A phenylalanine on a helix of the target, a Dabb family protein from Actinomycetes, offers a binder an aromatic ring flanked by acidic side chains. The binder here is a 115-residue nanobody, mutated in a series of variants. Every structure and every effect on binding described here is inferred by computation, and none has been observed in an experiment.

The target sequence is: MVTFVLKDGTSDAAIQEVEKALGKLPDLIPELLDYQFGRDLGLNEKNGGFAATAVVAKPEDVFVYLDHPEHVRVSRELLGPHVAHKLAVQFEIDASPRPTAGRTS

The starting nanobody is: QVQLVESGGALVQPGGSLRLSCAASGFDVILNNMRWYRQAPGKEREWVAGMLGLLGVTSYEDSVKGRFTISRDDARNTVYLQMNSLKPEDTAVYYCNVDTDHEYWGQGTQVTVSS

In silico complex, binder last:
Amino acid sequence: MVTFVLKDGTSDAAIQEVEKALGKLPDLIPELLDYQFGRDLGLNEKNGGFAATAVVAKPEDVFVYLDHPEHVRVSRELLGPHVAHKLAVQFEIDASPRPTAGRTS
Amino acid sequence: QVQLVESGGALVQPGGSLRLSCAASGFDVILNNMRWYRQAPGKEREWVAGMLGLLGVTSYEDSVKGRFTISRDDARNTVYLQMNSLKPEDTAVYYCNVDTDHEYWGQGTQVTVSS
Repeated sequence: MVTFVLKDGTSDAAIQEVEKALGKLPDLIPELLDYQFGRDLGLNEKNGGFAATAVVAKPEDVFVYLDHPEHVRVSRELLGPHVAHKLAVQFEIDASPRPTAGRTS
Repeated sequence: QVQLVESGGALVQPGGSLRLSCAASGFDVILNNMRWYRQAPGKEREWVAGMLGLLGVTSYEDSVKGRFTISRDDARNTVYLQMNSLKPEDTAVYYCNVDTDHEYWGQGTQVTVSS
């Protein structure tokens, strides 16, 4: 998961180009099990401007996503010029079944 | 200031071995995802190998799997690329890379594999 603070004056068209390019990645990267991204909804003035989440099965598959030539192109050429700051977190997703409605507590 | 300095590039015969070094300063290699890239003449840089920070998990581009090994020495703040069974197609400038808040590159070290 990564969040981006965008530079002042970043156009909607620039971010639409980023979104179009990122949308191709699930078809190019089989290791990418889930991929979601988008602009901030503006619900809080201190929010970042753009975010992306990627799910992979194994930690080593992180490099398959991050260093894929198309992801590198988008990051360096399309998004990077507009980024003031980013903050990333990698965490493990729990695949355990959710508790049912009859759960104890 | 972040700096990356590669060394160990040389001319070697096919089938030979080299160990590249990347001395890092301004950040801890153990806390960051370290990468090796290479660039052959007239081609774009391509990813070769990577090591995840605290986890230490390694990953390799298919053409180098089983031949190249990425490692690190936390005390020297240095990353290595052990290259075995070298082929002419491994001829390139090899770069060390880290992506923290910004992407940083070394100046590269030339590896030439020629008979």

Residues are numbered sequentially along each chain, without an antibody numbering scheme. The phenylalanine is the target's F63, and in the starting model the nanobody surrounds it with N33 and R35 from CDR1, W47 from the framework, and L52 and S59 from CDR2. The nanobody's R35 also forms a salt bridge with the target's D67, to which framework Y37 makes a hydrogen bond. CDR2 reaches the target's P59, E60 and V62, while D99 and E103 of CDR3 pair with the target's K86 and R76, respectively. Each variant is built from, and compared with, the best design so far, called the reference.

What does S59K, in the nanobody's CDR2, do? The modelled interaction gets stronger. Serine rests against the target's E60 and F63. Lysine keeps those contacts, extends to V64 and forms a salt bridge with the target's D61, while the nanobody's L52 picks up contact with E60. A long, positive side chain plausibly suits this acidic stretch of the target. The variant becomes the reference.

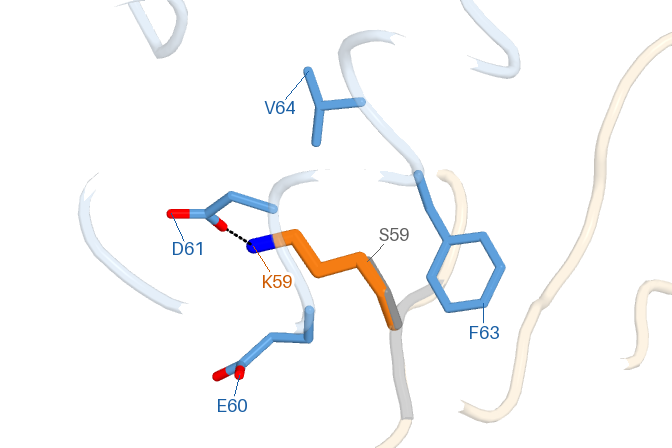
S59K beside the target's E60, D61, F63 and V64, with the old side chain in gray, the new one in orange and target residues in blue. Here and below, any dashes link polar atoms that lie close in one sampled model; the description keeps to bonds found in a majority of the models.

What happens when R35K in CDR1 is combined with K59L in CDR2? The modelled interaction becomes much weaker, and the nanobody has no reliable placement on the target. In the reference, R35 lies against F63 and pairs with the target's D67, and K59 pairs with D61. Lysine at 35 keeps the charge but lacks arginine's flat, multi-donor tip, and leucine at 59 cannot form a salt bridge. Either change could be responsible, and neither is kept.

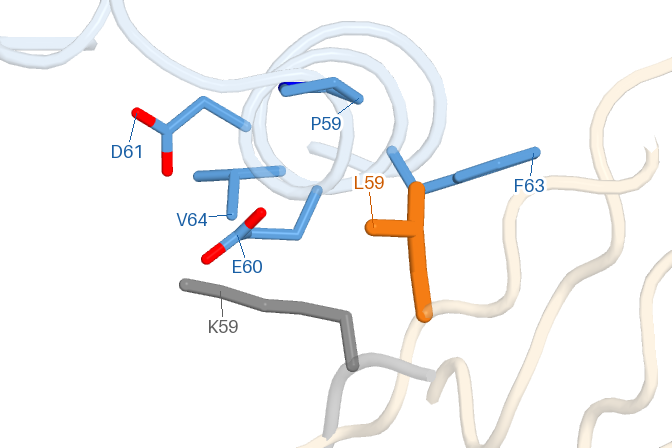
K59L with the target's P59, E60, D61, F63 and V64.

How does the nanobody fare with V57N and K59S, both in CDR2? This pair strengthens the modelled interaction. Valine at 57 only leans on the target's E60, whereas asparagine adds a hydrogen bond to it. Serine at 59 still touches E60 and F63 but gives up V64 and the D61 salt bridge.

Because K59S restores the original residue, this variant differs from the starting nanobody by V57N alone, so the gain over the start belongs to asparagine. An amide is probably a better partner for a carboxylate than a hydrocarbon is. The new reference carries N57 and S59.

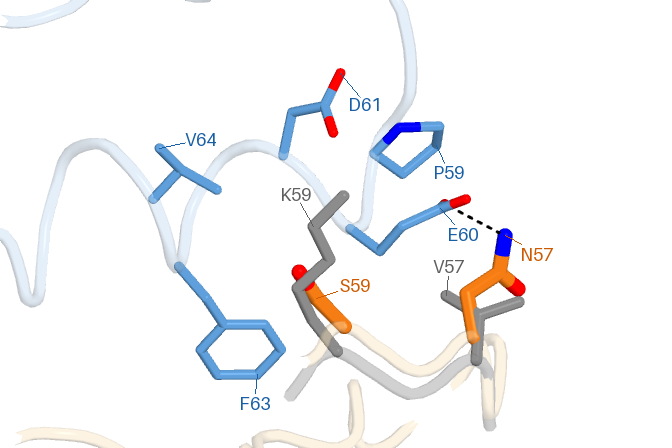
V57N and K59S near the target's P59, E60, D61, F63 and V64.

Does T100L, in CDR3, make a difference? The modelled interaction stays about the same. Neither threonine nor leucine makes a lasting contact with the target, so the added hydrophobic surface apparently has nothing to work on. The reference keeps T100.

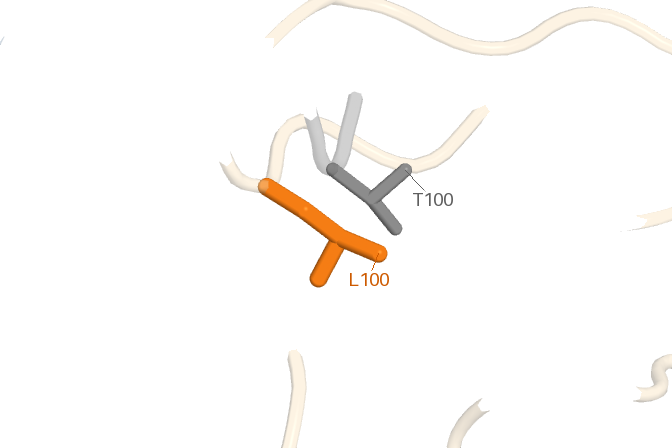
T100L, with no target residue near enough to be drawn.

What about T58D, next to the nanobody's N57? Here the modelled interaction weakens sharply. Both the old and new side chains only graze the target's E60, but contacts shift elsewhere. The nanobody's L52 trades E60 for V62, N57 gains contact with the target's P59, and Y37 no longer packs against D67. A negative charge near an acidic surface may push the binder into a poorer position, although the slight direct contact does not by itself explain so large a loss. T58 stays.

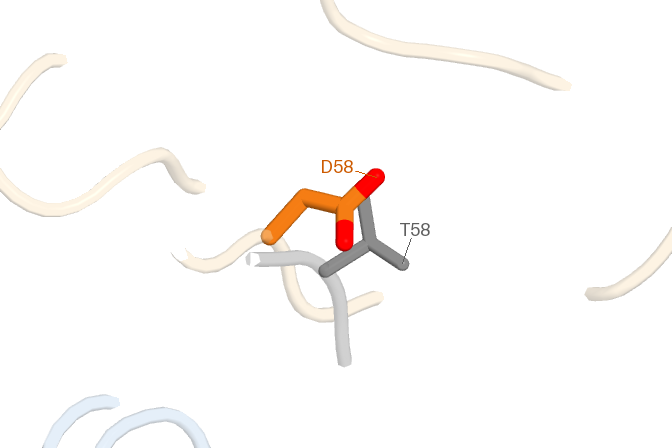
T58D, shown without target residues because none lies close enough.

How does L55I, in CDR2, compare? It leaves the modelled interaction essentially unchanged. Leucine and isoleucine both lie against the target's P59, and the proline ring seems indifferent to where a side chain of this size branches. The reference retains L55.

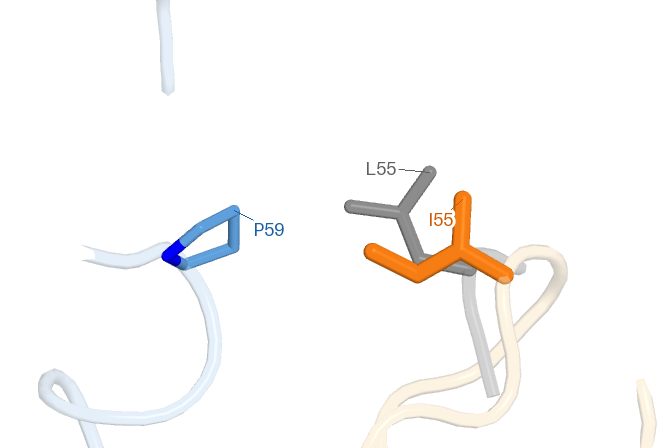
L55I next to the target's P59.

What follows from L52V, in the same loop? The modelled interaction gets weaker. Valine touches the same target residues as leucine, P59, E60 and F63, so the identity of the contacts does not account for the loss. Being a carbon shorter and branched closer to the backbone, it probably fills the space between the proline and the aromatic ring less snugly. L52 is kept.

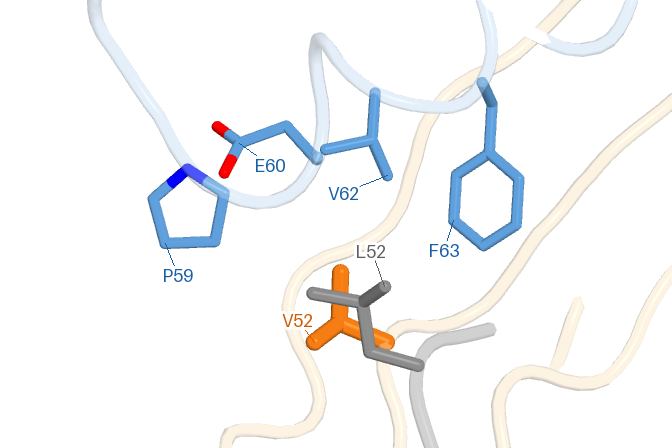
L52V among the target's P59, E60, V62 and F63.

What is the effect of G50F, in CDR2? A much weaker modelled interaction results, with no dependable binding pose. The nanobody's G50 only brushes the target's F63, which might suggest room for a second ring. But glycine has no side chain, so even a light touch means the target is near the backbone. The added ring probably competes for space that F63 needs, and the mutation is dropped.

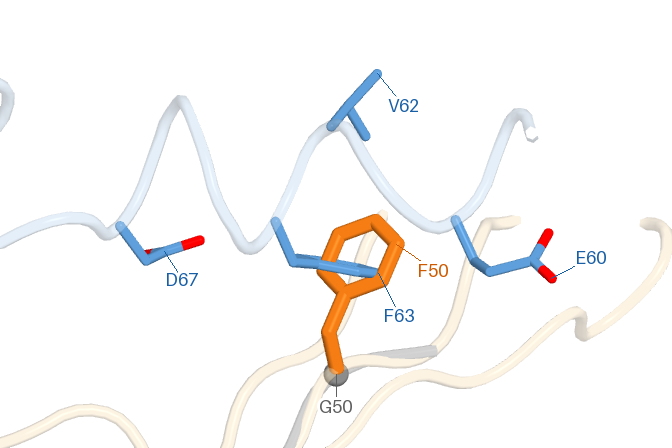
G50F laid onto the reference pose, with the target's E60, V62, F63 and D67.

Where do N57F and T58Y, neighbours in CDR2, lead? Together they make the modelled interaction far weaker, and no convincing complex emerges. Phenylalanine cannot supply the hydrogen bond that N57 makes to the target's E60, and tyrosine adds bulk where T58 hardly meets that glutamate. Lost polarity and crowding are both plausible causes, and this variant cannot separate them. The reference stands.

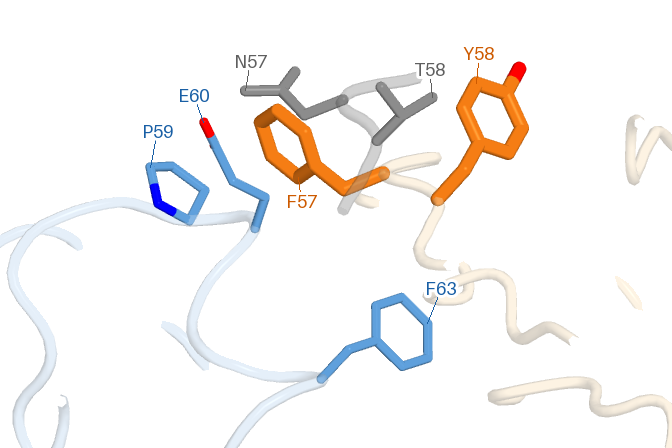
N57F and T58Y with the target's P59, E60 and F63.

What comes of pairing N33V in CDR1 with L52M in CDR2? The modelled interaction is greatly weakened, leaving the nanobody's position uncertain. In the reference both residues touch the target's F63, and L52 also covers P59 and E60. The replacements are hydrophobic, but they reshape the surface around the ring in two places at once, which may spoil the fit. The loss cannot be assigned to either one, and neither is carried forward.

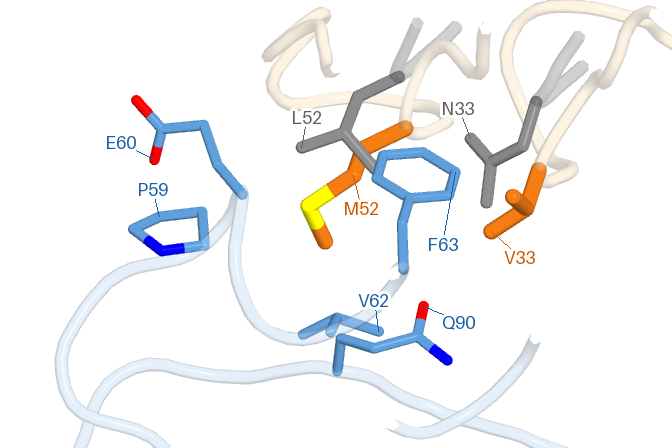
N33V and L52M with the target's P59, E60, V62, F63 and Q90.

How do L55F and N57T work together in CDR2? The modelled interaction gets much weaker, and the model cannot settle on a pose. Phenylalanine is bulkier than the leucine that rests on the target's P59. Threonine can donate a hydrogen bond, but it is shorter than asparagine and may not reach the target's E60 in the same way. With the blame unresolved, L55 and N57 both remain.

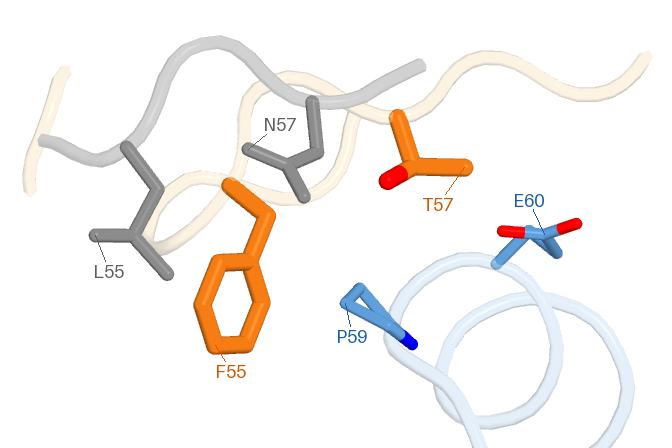
L55F and N57T beside the target's P59 and E60.

And if CDR2 receives L52T and S59G? The result is a far weaker modelled interaction, without a trustworthy arrangement of the two proteins. The nanobody's L52 and S59 both lie against the target's E60 and F63. Threonine makes the first smaller and more polar, and glycine removes the second side chain altogether. Less cover for F63 is a likely explanation, though the share of each mutation is unknown. The reference is unchanged.

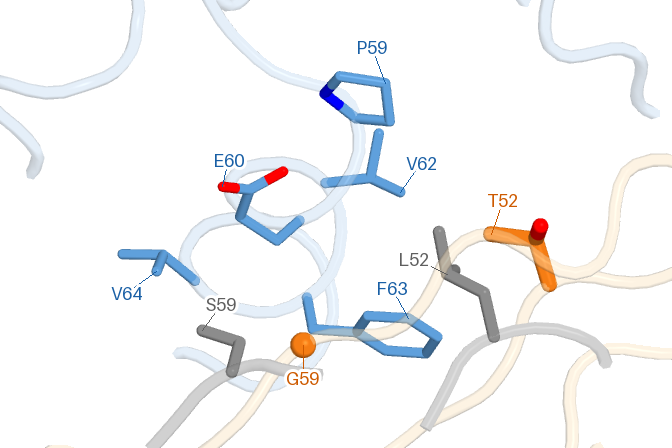
L52T and S59G with the target's P59, E60, V62, F63 and V64.

What does G50V do in CDR2? It weakens the modelled interaction severely, and the light contact between G50 and the target's F63 gives way to no reliable pose at all. Valine is much smaller than the phenylalanine tried here earlier, yet it too is not tolerated. That suggests either very little room beside F63 or a backbone shape that depends on glycine. G50 stays.

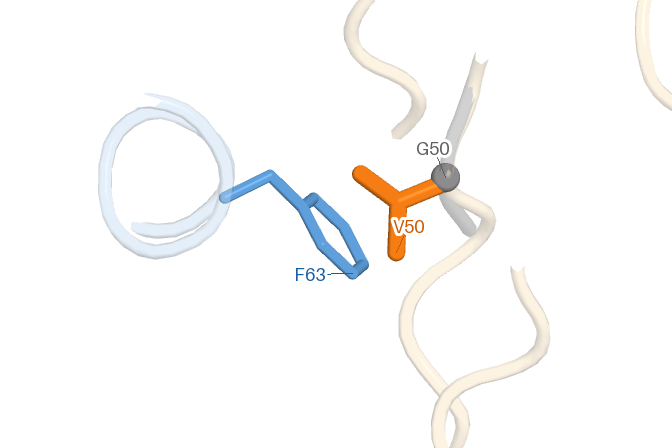
G50V laid onto the reference pose, next to the target's F63.

What happens with R35Y in CDR1 and D99V in CDR3? The modelled interaction gets far weaker, and the docking becomes uncertain. The nanobody's R35 packs against F63 and forms a salt bridge with the target's D67, while its D99 forms one with the target's K86. Neither neutral replacement can preserve such a pairing, which probably matters, but their separate costs are unknown. Both charged residues are retained.

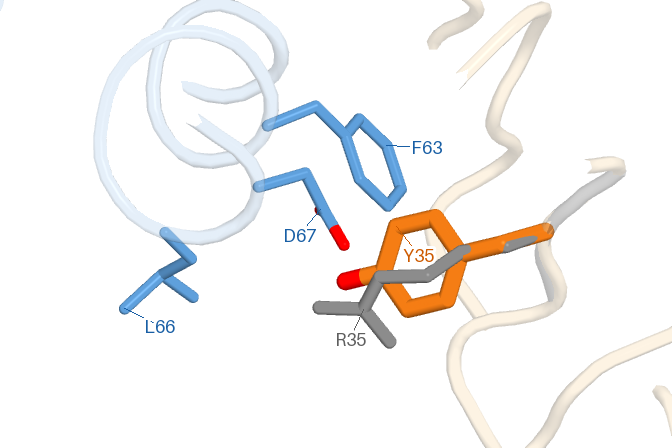
R35Y laid onto the reference pose, with the target's F63, L66 and D67.

How does S59Q perform in CDR2? The modelled interaction holds roughly steady. Glutamine keeps serine's contacts with the target's E60 and F63, reaches V64 and hydrogen bonds to D61, so additional contacts need not bring a predicted gain. Lysine reached the same residues and did help, perhaps because of its charge, although it was tested before N57 was present. The reference keeps S59.

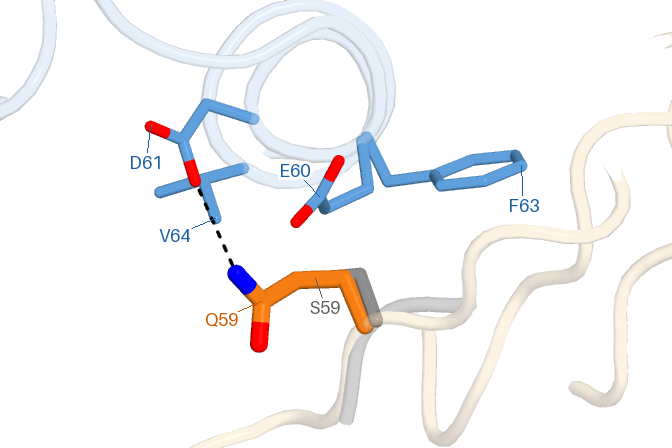
S59Q with the target's E60, D61, F63 and V64.

What does N33R bring to CDR1? It makes the modelled interaction much weaker, with no well-defined complex. Asparagine sits against the target's F63. Arginine might seem suited to an aromatic ring with D67 nearby, but the nanobody's R35 already engages both. Another large cation may crowd that arrangement or be left without a partner. The mutation is set aside.

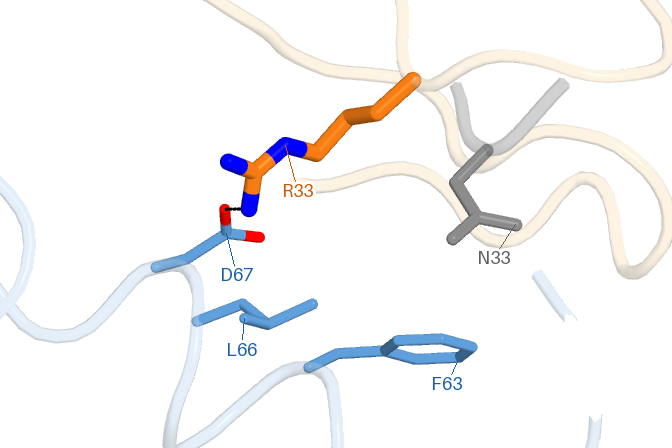
N33R near the target's F63, L66 and D67.

What does N33M do at the same position? With methionine, the modelled interaction gets stronger. The partner is still the target's F63, so the gain probably lies in the quality of that contact. Methionine is nonpolar and flexible, and it can mould itself to an aromatic ring without asparagine's polar amide or arginine's charge. It also has more reach than the valine tried here alongside L52M. This variant becomes the reference.

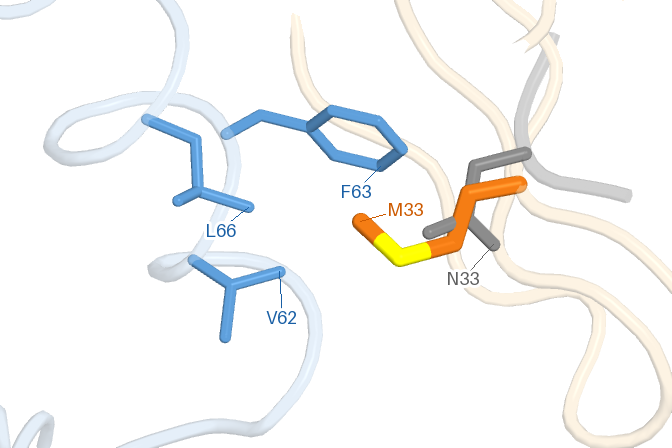
N33M with the target's V62, F63 and L66.

How does L52M behave on its own in CDR2, with M33 in place? The modelled interaction weakens. Methionine keeps leucine's contacts with the target's P59 and F63 but loses E60. Since valine also falls short here, leucine's particular length and branching seem to matter. The loss is milder than with N33V and L52M together, hinting that valine at 33 contributed then, although the references differ. L52 stays.

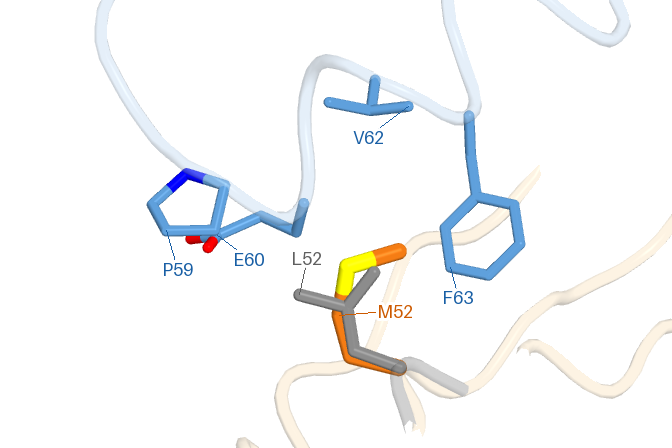
L52M among the target's P59, E60, V62 and F63.

The best design overall is the starting nanobody with N33M and V57N. Its modelled interaction is much stronger than that of the start, and its interface is predicted with moderate confidence.

Its sequence is: QVQLVESGGALVQPGGSLRLSCAASGFDVILNMMRWYRQAPGKEREWVAGMLGLLGNTSYEDSVKGRFTISRDDARNTVYLQMNSLKPEDTAVYYCNVDTDHEYWGQGTQVTVSS

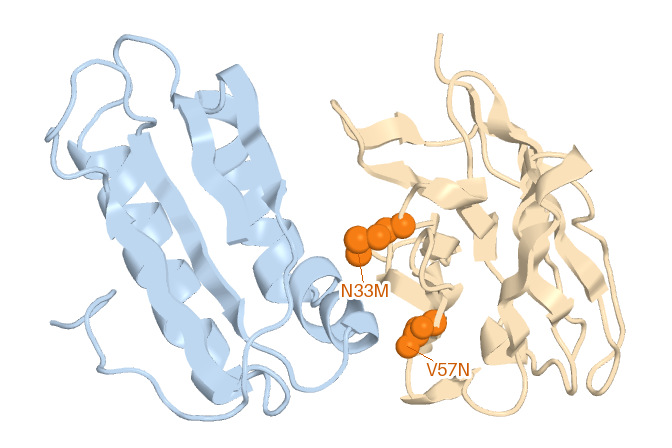
The whole final complex, with the target in pale blue, the nanobody in pale orange and the side chains that differ from the start as orange spheres.

For this target, the predictions favor a close fit around F63, bordered by polar partners for the acidic residues. On the nanobody, that means flexible, nonpolar methionine at 33, leucine at 52 and glycine at 50, with W47 also against the ring. Asparagine at 57 supplies a hydrogen bond to the target's E60, and leucine or isoleucine at 55 covers the target's P59. Serine or glutamine serves at nanobody position 59, where lysine helps the starting design but is untested with N57. The best model also keeps R35 and Y37 on the target's D67, D99 on K86 and E103 on R76, though none of these is tested by a single mutation.

The predictions argue against bulk at nanobody position 50, arginine at 33, aspartate at 58, and valine or methionine at 52. They also disfavor the paired mutations that replace R35 or N57, so those polar contacts are best preserved.